An antibody Fv against an archaeal nucleotidyl transferase domain

The starting design was an antibody Fv modelled across a helix and the adjoining loop of its target, an archaeal polymerase nucleotidyl transferase domain-containing protein.

Target sequence: MEIIERRKKERTRIIEEAREWVSTLGFRLTVILIGSYARGDFNLWSDVDILLVSDVFQGNPLNRLKMVNPPPGYEVIPVNTYEFLENMRKKNVLIQEASKHGIILRDDLNLAKHLKKTEEQ

Starting design: VH: QVQLVQSGAEVKKPGASVKVSCKAFGYTFTRGAIHWVRQAPGQGLEWVGWILPRNGGTRYAQKFQGRVTMTRDTSISTAYMELSRLRSDDTAVYYCARYNTRTNGLGIDYWGQGTMVTVSS VL: DIQMTQSPSSVSASVGDRVTIACQASQSISDHLNWYQQRPGKAPQLLIYKASNLQSGVPSRFSGSGSGTDFTLTINSLQPEDFATYYCQQGLLYPWTFGGGTKLEIK

Predicted structure:
């Protein structure tokens, strides 16, 4: 079906573009695509939702975002390793979403084992 | 083995433009940024910017903004850097380089051989 | 922009000597500091990444240390092939910035 193939191509394109952008971040991090593109239920107005985990993220959210400079249309959630593991221990909804549907774009911190999902290579 | 092969030396007059090419071998060209770094004779290294080969996205150091344009042709795995309105202080060797963000290589791990650009009246 | 200051700008040494090169960042860069070796007429080559990790194929006589703002490259028992220029580079924030270089010459 052409519609199914177009959506599959669009999702693949977004994933690969995100992976390439992530390569410009010169510090150690784990990057997980989440949200509608990870689930596959995206539409024309969907953001690219990305969970970024790195120990360079300290202090308030604005300082963390300055280090990243995400492209237009990206929604980036920068957390450190402690916050990631604590939220996982507490079964936070965001981390549960990452475990269930998340796509690993980069894993310098070797955190994929904690998500109980097949790591995307 | 990963290789970056650059175009040959160029001699230009002030006010002209130069376009340097960088052909990639031994890895998937669309998986990671190509960086450009220059070195004036007898001087240190200066980051110029990067290009994302998959979608053509770029980031330039502010001092080059408005004079540099980075492009690519994915069908031949080649990145380009064009510098316009050349001045004598643009005389330098221009390198293309790959930054490896995988677990075992957070640095610029592969460099082209360099392209000497000489700007003289 | 993060300024990177190297010292000394040059050093003369003999084969077998121990040499230490310093690099200072204008603000903390944690361990996001790389070292490059550049032989005359050649492109730079990655030597050490993340302050202290040797790149594949780099001899163990090279070592890096430091965190925050102060970093050191040490070469134990210099060999003839080590006479080159050495650069530090921070990779934390754009624009990436390099130290001014340290030229290591044969005495």
């Amino acid at each position: 079906m052409e519609i199914i193939e177009r959506r599959k191509k669009e999702r693949t394109r977004i994933i690969e573009e995100a992976r390439e952008w992530v390569s410009t971040l010169g510090f150690r991090l784990t990057v997980i695509l989440i949200g509608s593109y990870a689930r596959g239920d995206f539409n024309l107005w969907s953001d690219v939702d990305i969970l970024l985990v790195s120990d360079v993220f300290q202090g308030n959210p604005l300082n963390r975002l300055k280090m990243v400079n995400p492209p237009p249309g990206y929604e980036v959630i920068p957390v450190n390793t402690y916050e990631f593991l604590e939220n996982m221990r507490k079964k936070n909804v965001l981390i549960q979403e990452a475990s269930k549907h998340g796509i690993i774009l980069r894993d310098d911190l070797n955190l994929a084992k904690h998500l109980k999902k097949t790591e995307e290579q | 083995q990963v290789q970056l092969v650059q175009s040959g030396a160029e001699v230009k007059k002030p006010g002209a433009s130069v376009k340097v090419s960088c052909k990639a071998f031994g890895y998937t060209f669309t998986r990671g940024a190509i960086h450009w770094v220059r070195q004036a004779p007898g001087q240190g290294l200066e980051w110029v910017g990067w290009i994302l080969p998959r979608n053509g996205g770029t980031r330039y150091a502010q001092k080059f903004q408005g004079r540099v344009t980075m492009t690519r042709d994915t069908s031949i795995s080649t990145a380009y850097m064009e510098l316009s309105r050349l001045r004598s202080d643009d005389t330098a060797v221009y390198y293309c380089a790959r930054y490896n963000t995988r677990t075992n290589g957070l640095g610029i791990d592969y460099w082209g051989q360099g392209t000497m650009v000489t700007v003289s009246s | 922009d993060i300024q990177m200051t190297q010292s000394p700008s040059s050093v003369s040494a003999s084969v077998g000597d121990r040499v230490t090169i310093a690099c200072q960042a204008s603000q903390s860069i944690s361990d996001h500091l790389n070292w490059y070796q550049q032989r005359p007429g050649k492109a730079p080559q990655l030597l050490i990444y993340k302050a202290s990790n040797l790149q594949s194929g780099v001899p163990s006589r090279f070592s890096g240390s430091g965190s925050g703002t102060d970093f050191t490259l040490t070469i134990n028992s210099l060999q003839p092939e080590d006479f080159a220029t050495y650069y530090c580079q921070q990779g934390l924030l754009y624009p990436w910035t390099f130290g001014g270089g340290t030229k290591l010459e044969i005495k």

Numbering runs sequentially along each chain and follows no antibody scheme. Heavy W50, L52 and R54 lay along the target helix from E16 to T24, while heavy Y99 and light Y94 hydrogen-bonded to the backbone of target G26 and T24, respectively. The light chain also covered target F27, R28, V56 and M67. All structures and binding effects here were computed, and none was measured.

The first candidate, light G91S, was predicted to enhance affinity greatly over the starting design. The glycine, in CDR-L3, had only grazed target G26 and F27. Serine rested against G26 and hydrogen-bonded to its backbone. A target glycine leaves its main chain accessible, which probably suited a small polar partner. This candidate became the incumbent, the best design so far and the base for further substitutions.

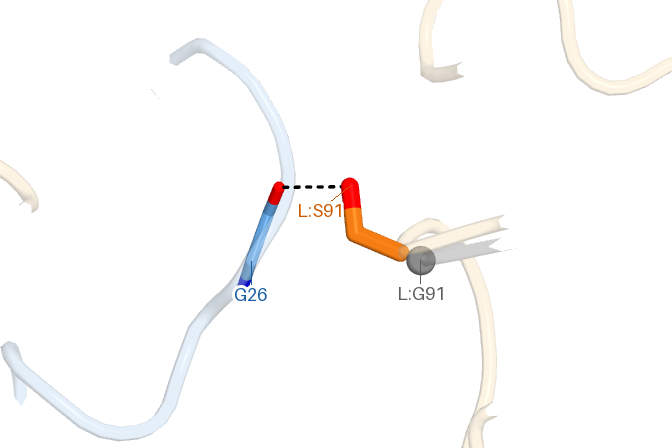
Light G91S beside target G26, with the old side chain gray, the new one orange and target residues blue. Only one of the repeated predictions is pictured each time, with dashes for its possible hydrogen bonds; a bond that most other predictions lack is treated as absent in the text.

The binder with heavy N55D + R59P was expected to bind far less avidly than the incumbent and was dropped. Heavy N55 had brushed target E17 and E20, and heavy R59 had leaned on target N69. The candidate could not be placed reliably. Acid near two glutamates or a backbone strained by proline could be responsible, but neither substitution was tried alone.

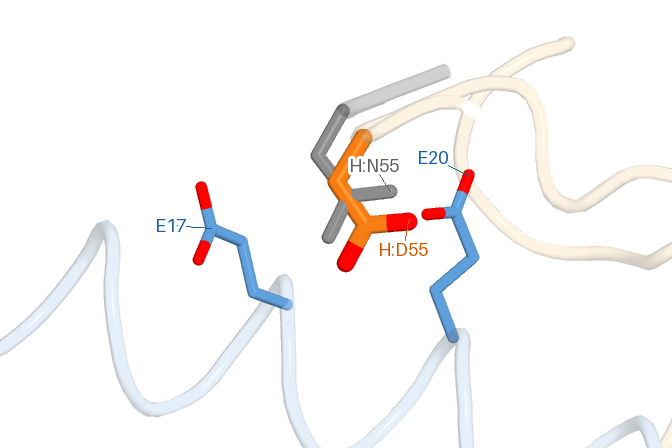
Heavy N55D, overlaid on the incumbent's pose, with target E17 and E20.

For heavy G32I, the modelled interface bound about as well as the incumbent's. Glycine and isoleucine alike only skimmed target E20 and S23, so the added bulk in CDR-H1 apparently found nothing to fill. Glycine stayed.

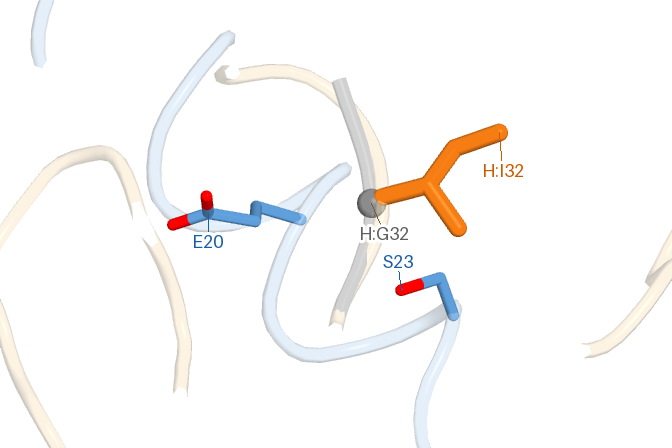
Heavy G32I near target E20 and S23.

The heavy L106R candidate's predicted grip was far looser than before. Leucine in CDR-H3 had lain against target R28, whereas arginine made no lasting contact. A nonpolar side chain can cover the hydrocarbon stem of R28, while a second positive charge may have been repelled. The incumbent stood.

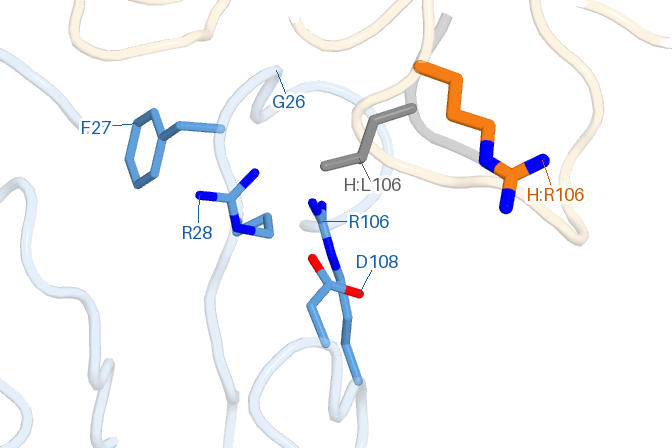
Heavy L106R with target G26, F27, R28, R106 and D108.

With heavy L106D in place, computed binding fell sharply. Aspartate might in principle have paired with target R28, but no dependable pose emerged. Since both charges fared badly, the leucine's nonpolar packing was probably what mattered, and it was kept.

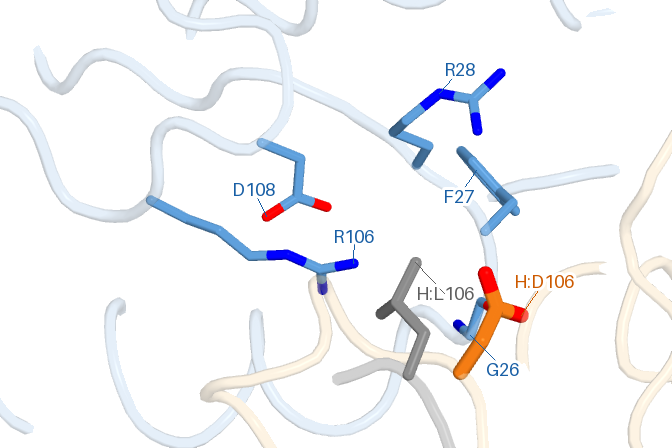
Heavy L106D, overlaid on the incumbent's pose, with target G26, F27, R28, R106 and D108.

Heavy R102G + light L92I was predicted to enhance affinity over the incumbent. Heavy R102 had lacked a steady partner, and the glycine just reached target D108. Light I92 touched the same target residues as the leucine, F27, V56 and M67, while heavy L106 gained contact with F27. Shedding an idle charge or reshaping the hydrophobic fit may have helped, but the credit could not be divided. Both substitutions were carried forward.

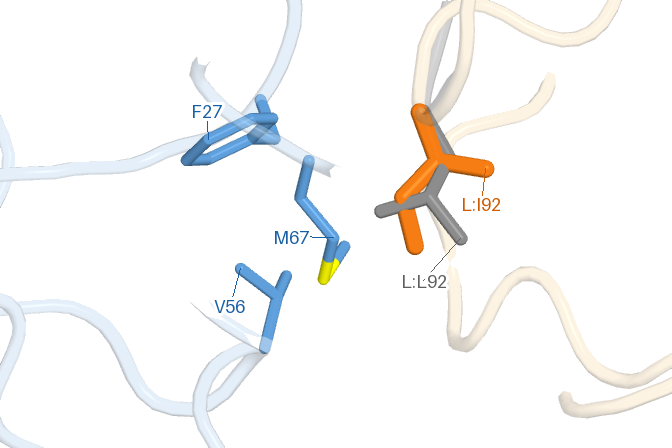
Light L92I with target F27, V56 and M67.

The binder with heavy A33Q was expected to bind much less avidly than the incumbent. Alanine in CDR-H1 had sat close enough to target S23 for a backbone hydrogen bond. With glutamine the placement became uncertain, perhaps because a long side chain had no room there. Alanine was retained.

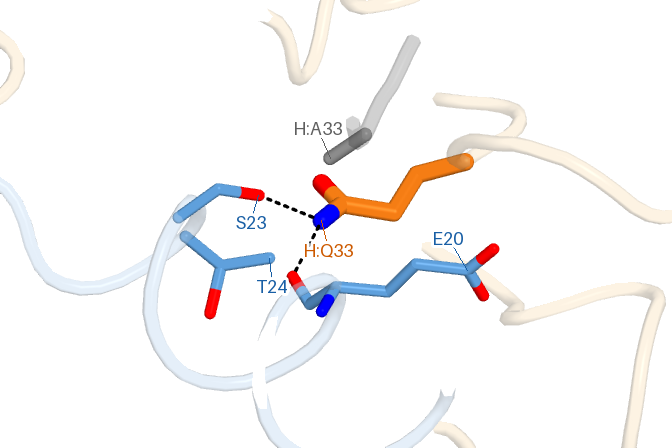
Heavy A33Q with target E20, S23 and T24.

For light I92E, the modelled interface bound far worse. Isoleucine had covered the hydrophobic patch of target F27, V56 and M67, and the glutamate candidate found no trustworthy pose. Burying a carboxylate on such a surface costs it water without supplying a partner, a likely reason for the loss. Isoleucine stayed.

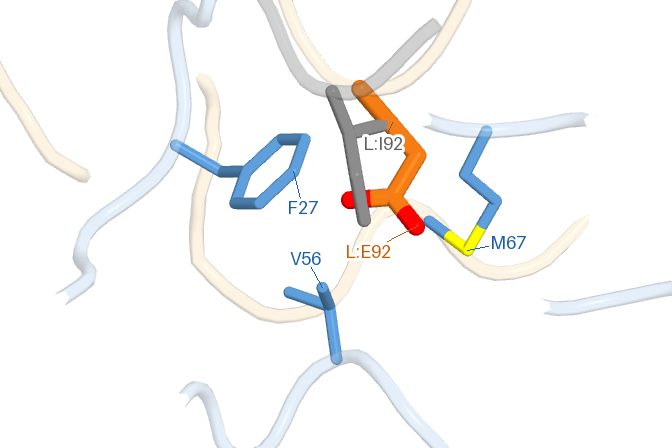
Light I92E, overlaid on the incumbent's pose, with target F27, V56 and M67.

The heavy N55K candidate's predicted grip was about as tight as before. Where asparagine had made only glancing contact, lysine lay against target E17 but also approached the positive target R13. Heavy P53 and R54 gained packing against target E20, while heavy R31 lost a salt bridge to target E16. These changes may have cancelled out, and the substitution was not adopted.

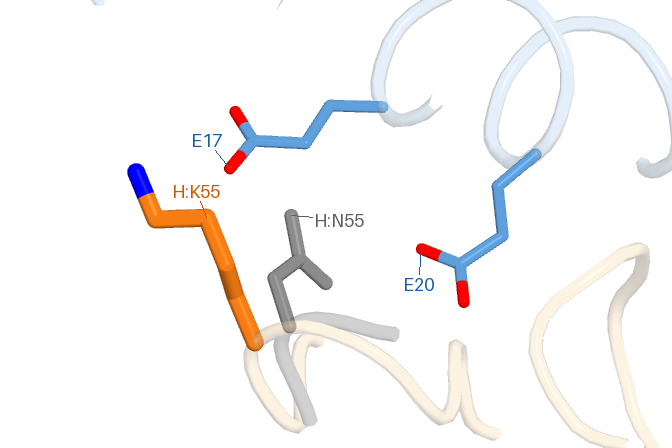
Heavy N55K with target E17 and E20.

With light S91R in place, computed binding fell steeply. Serine had fitted against target G26 and bonded to its backbone, whereas arginine left the complex without a reliable arrangement. The space was probably too small for it, and serine was kept.

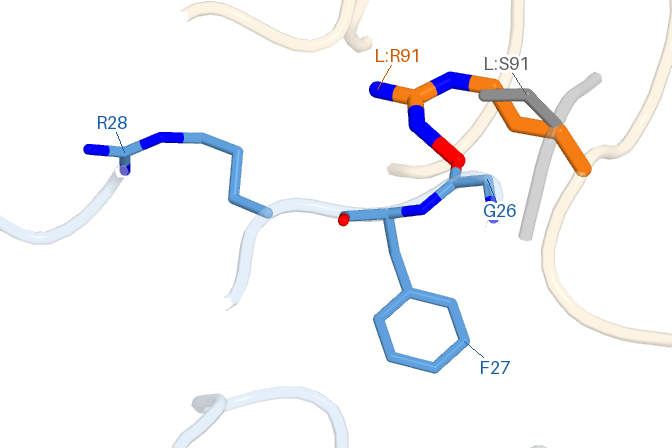
Light S91R with target G26, F27 and R28.

Heavy P53D was predicted to reduce affinity relative to the incumbent. Proline in CDR-H2 had scarcely met target E20. The aspartate and heavy N55 both gained backbone hydrogen bonds to E20, but two negative charges now sat close together, and heavy A33 lost its bond to target S23. Those costs seemingly outweighed the new bonds, so proline remained.

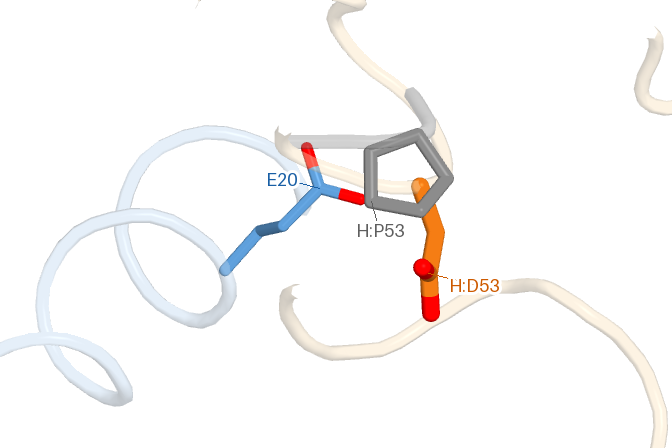
Heavy P53D beside target E20.

The binder with light K50Y was expected to bind about as avidly as the incumbent. Tyrosine in CDR-L2 kept the lysine's contact with target R28, removed the pairing of like charges and hydrogen-bonded to target D108. However, heavy R31 lost its salt bridge to target E16, heavy L106 came off target R28, and light I92 came off target F27. The local gain appeared to be offset elsewhere, and lysine stayed.

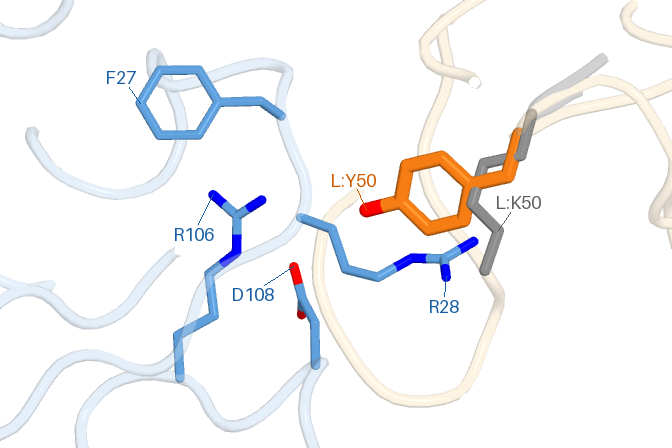
Light K50Y with target F27, R28, R106 and D108.

For heavy L52R, the modelled interface bound much worse. Leucine had nestled against target E20 and W21, and the arginine candidate could not be positioned with confidence. Despite the nearby glutamates, this spot on the helix seemed to call for compact nonpolar packing. The incumbent was unchanged.

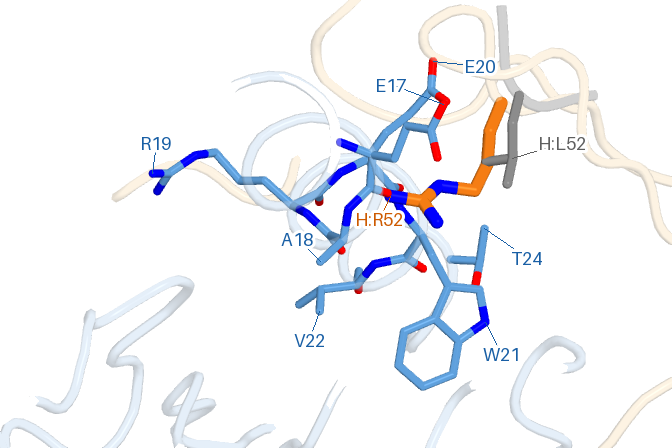
Heavy L52R, overlaid on the incumbent's pose, with target residues including E17, E20, W21 and T24.

The heavy T101S + light S91D candidate's predicted grip was far looser than before. Heavy T101 had rested on target S23 and R106, and light S91 had bonded to target G26. No convincing pose showed what replaced them. The missing methyl group, an acid pressed against the target loop, or both could explain the result. Neither substitution was kept.

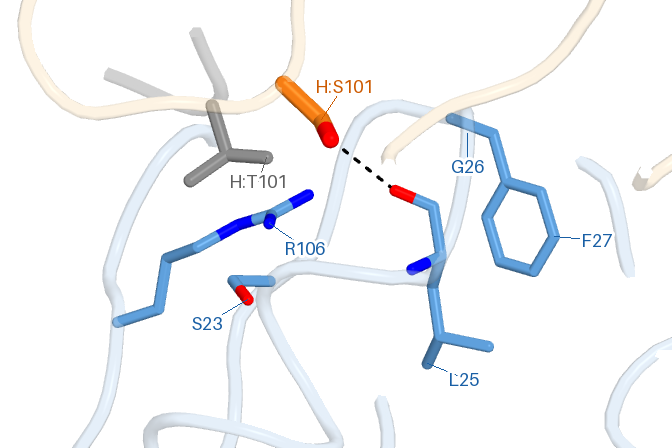
Heavy T101S with target S23, L25, G26, F27 and R106.

With light H32Y in place, computed binding rose. Histidine in CDR-L1 had contacted target F27 and hydrogen-bonded to the backbone of target R28. Tyrosine kept both interactions and extended its packing to R28 and V56, while heavy T101, G102 and G105 gained backbone hydrogen bonds to R28. The charge of light K50 no longer sat near that arginine. Enclosing R28 more fully probably outweighed losing the heavy R31 salt bridge to target E16 and the light I92 contact with target F27. The substitution was carried forward.

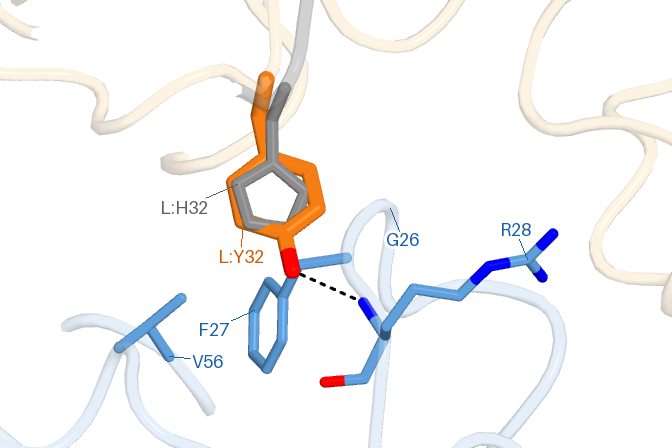
Light H32Y with target G26, F27, R28 and V56.

The best design overall carried heavy R102G + light H32Y + light G91S + light L92I. It was predicted to bind far better than the start, with a confidently modelled interface.

Final design: VH: QVQLVQSGAEVKKPGASVKVSCKAFGYTFTRGAIHWVRQAPGQGLEWVGWILPRNGGTRYAQKFQGRVTMTRDTSISTAYMELSRLRSDDTAVYYCARYNTGTNGLGIDYWGQGTMVTVSS VL: DIQMTQSPSSVSASVGDRVTIACQASQSISDYLNWYQQRPGKAPQLLIYKASNLQSGVPSRFSGSGSGTDFTLTINSLQPEDFATYYCQQSILYPWTFGGGTKLEIK

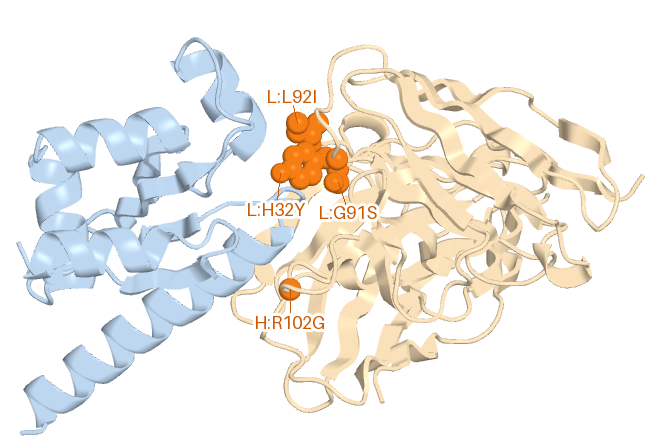
The whole final complex, with the target pale blue, the binder pale orange and side chains that differ from the start as orange spheres.

The predictions favored a binder that hydrogen-bonds to the target backbone at T24, G26 and R28 and packs closely around it. That meant a small polar serine at light 91 and tyrosines at light 32, light 94 and heavy 99, although the last two were never varied. They also favored nonpolar side chains at light 92 against target V56 and M67, at heavy 106 against target F27 and R28, and at heavy 52 against target E20 and W21, with a small residue at heavy 33 beside target S23.

They disfavored charges at those nonpolar positions, even with an opposite charge nearby, as well as long side chains at heavy 33 or light 91 and an acid at heavy 53 beside target E20. Heavy 32, heavy 55 and light 50 each tolerated a substitution with no clear predicted gain.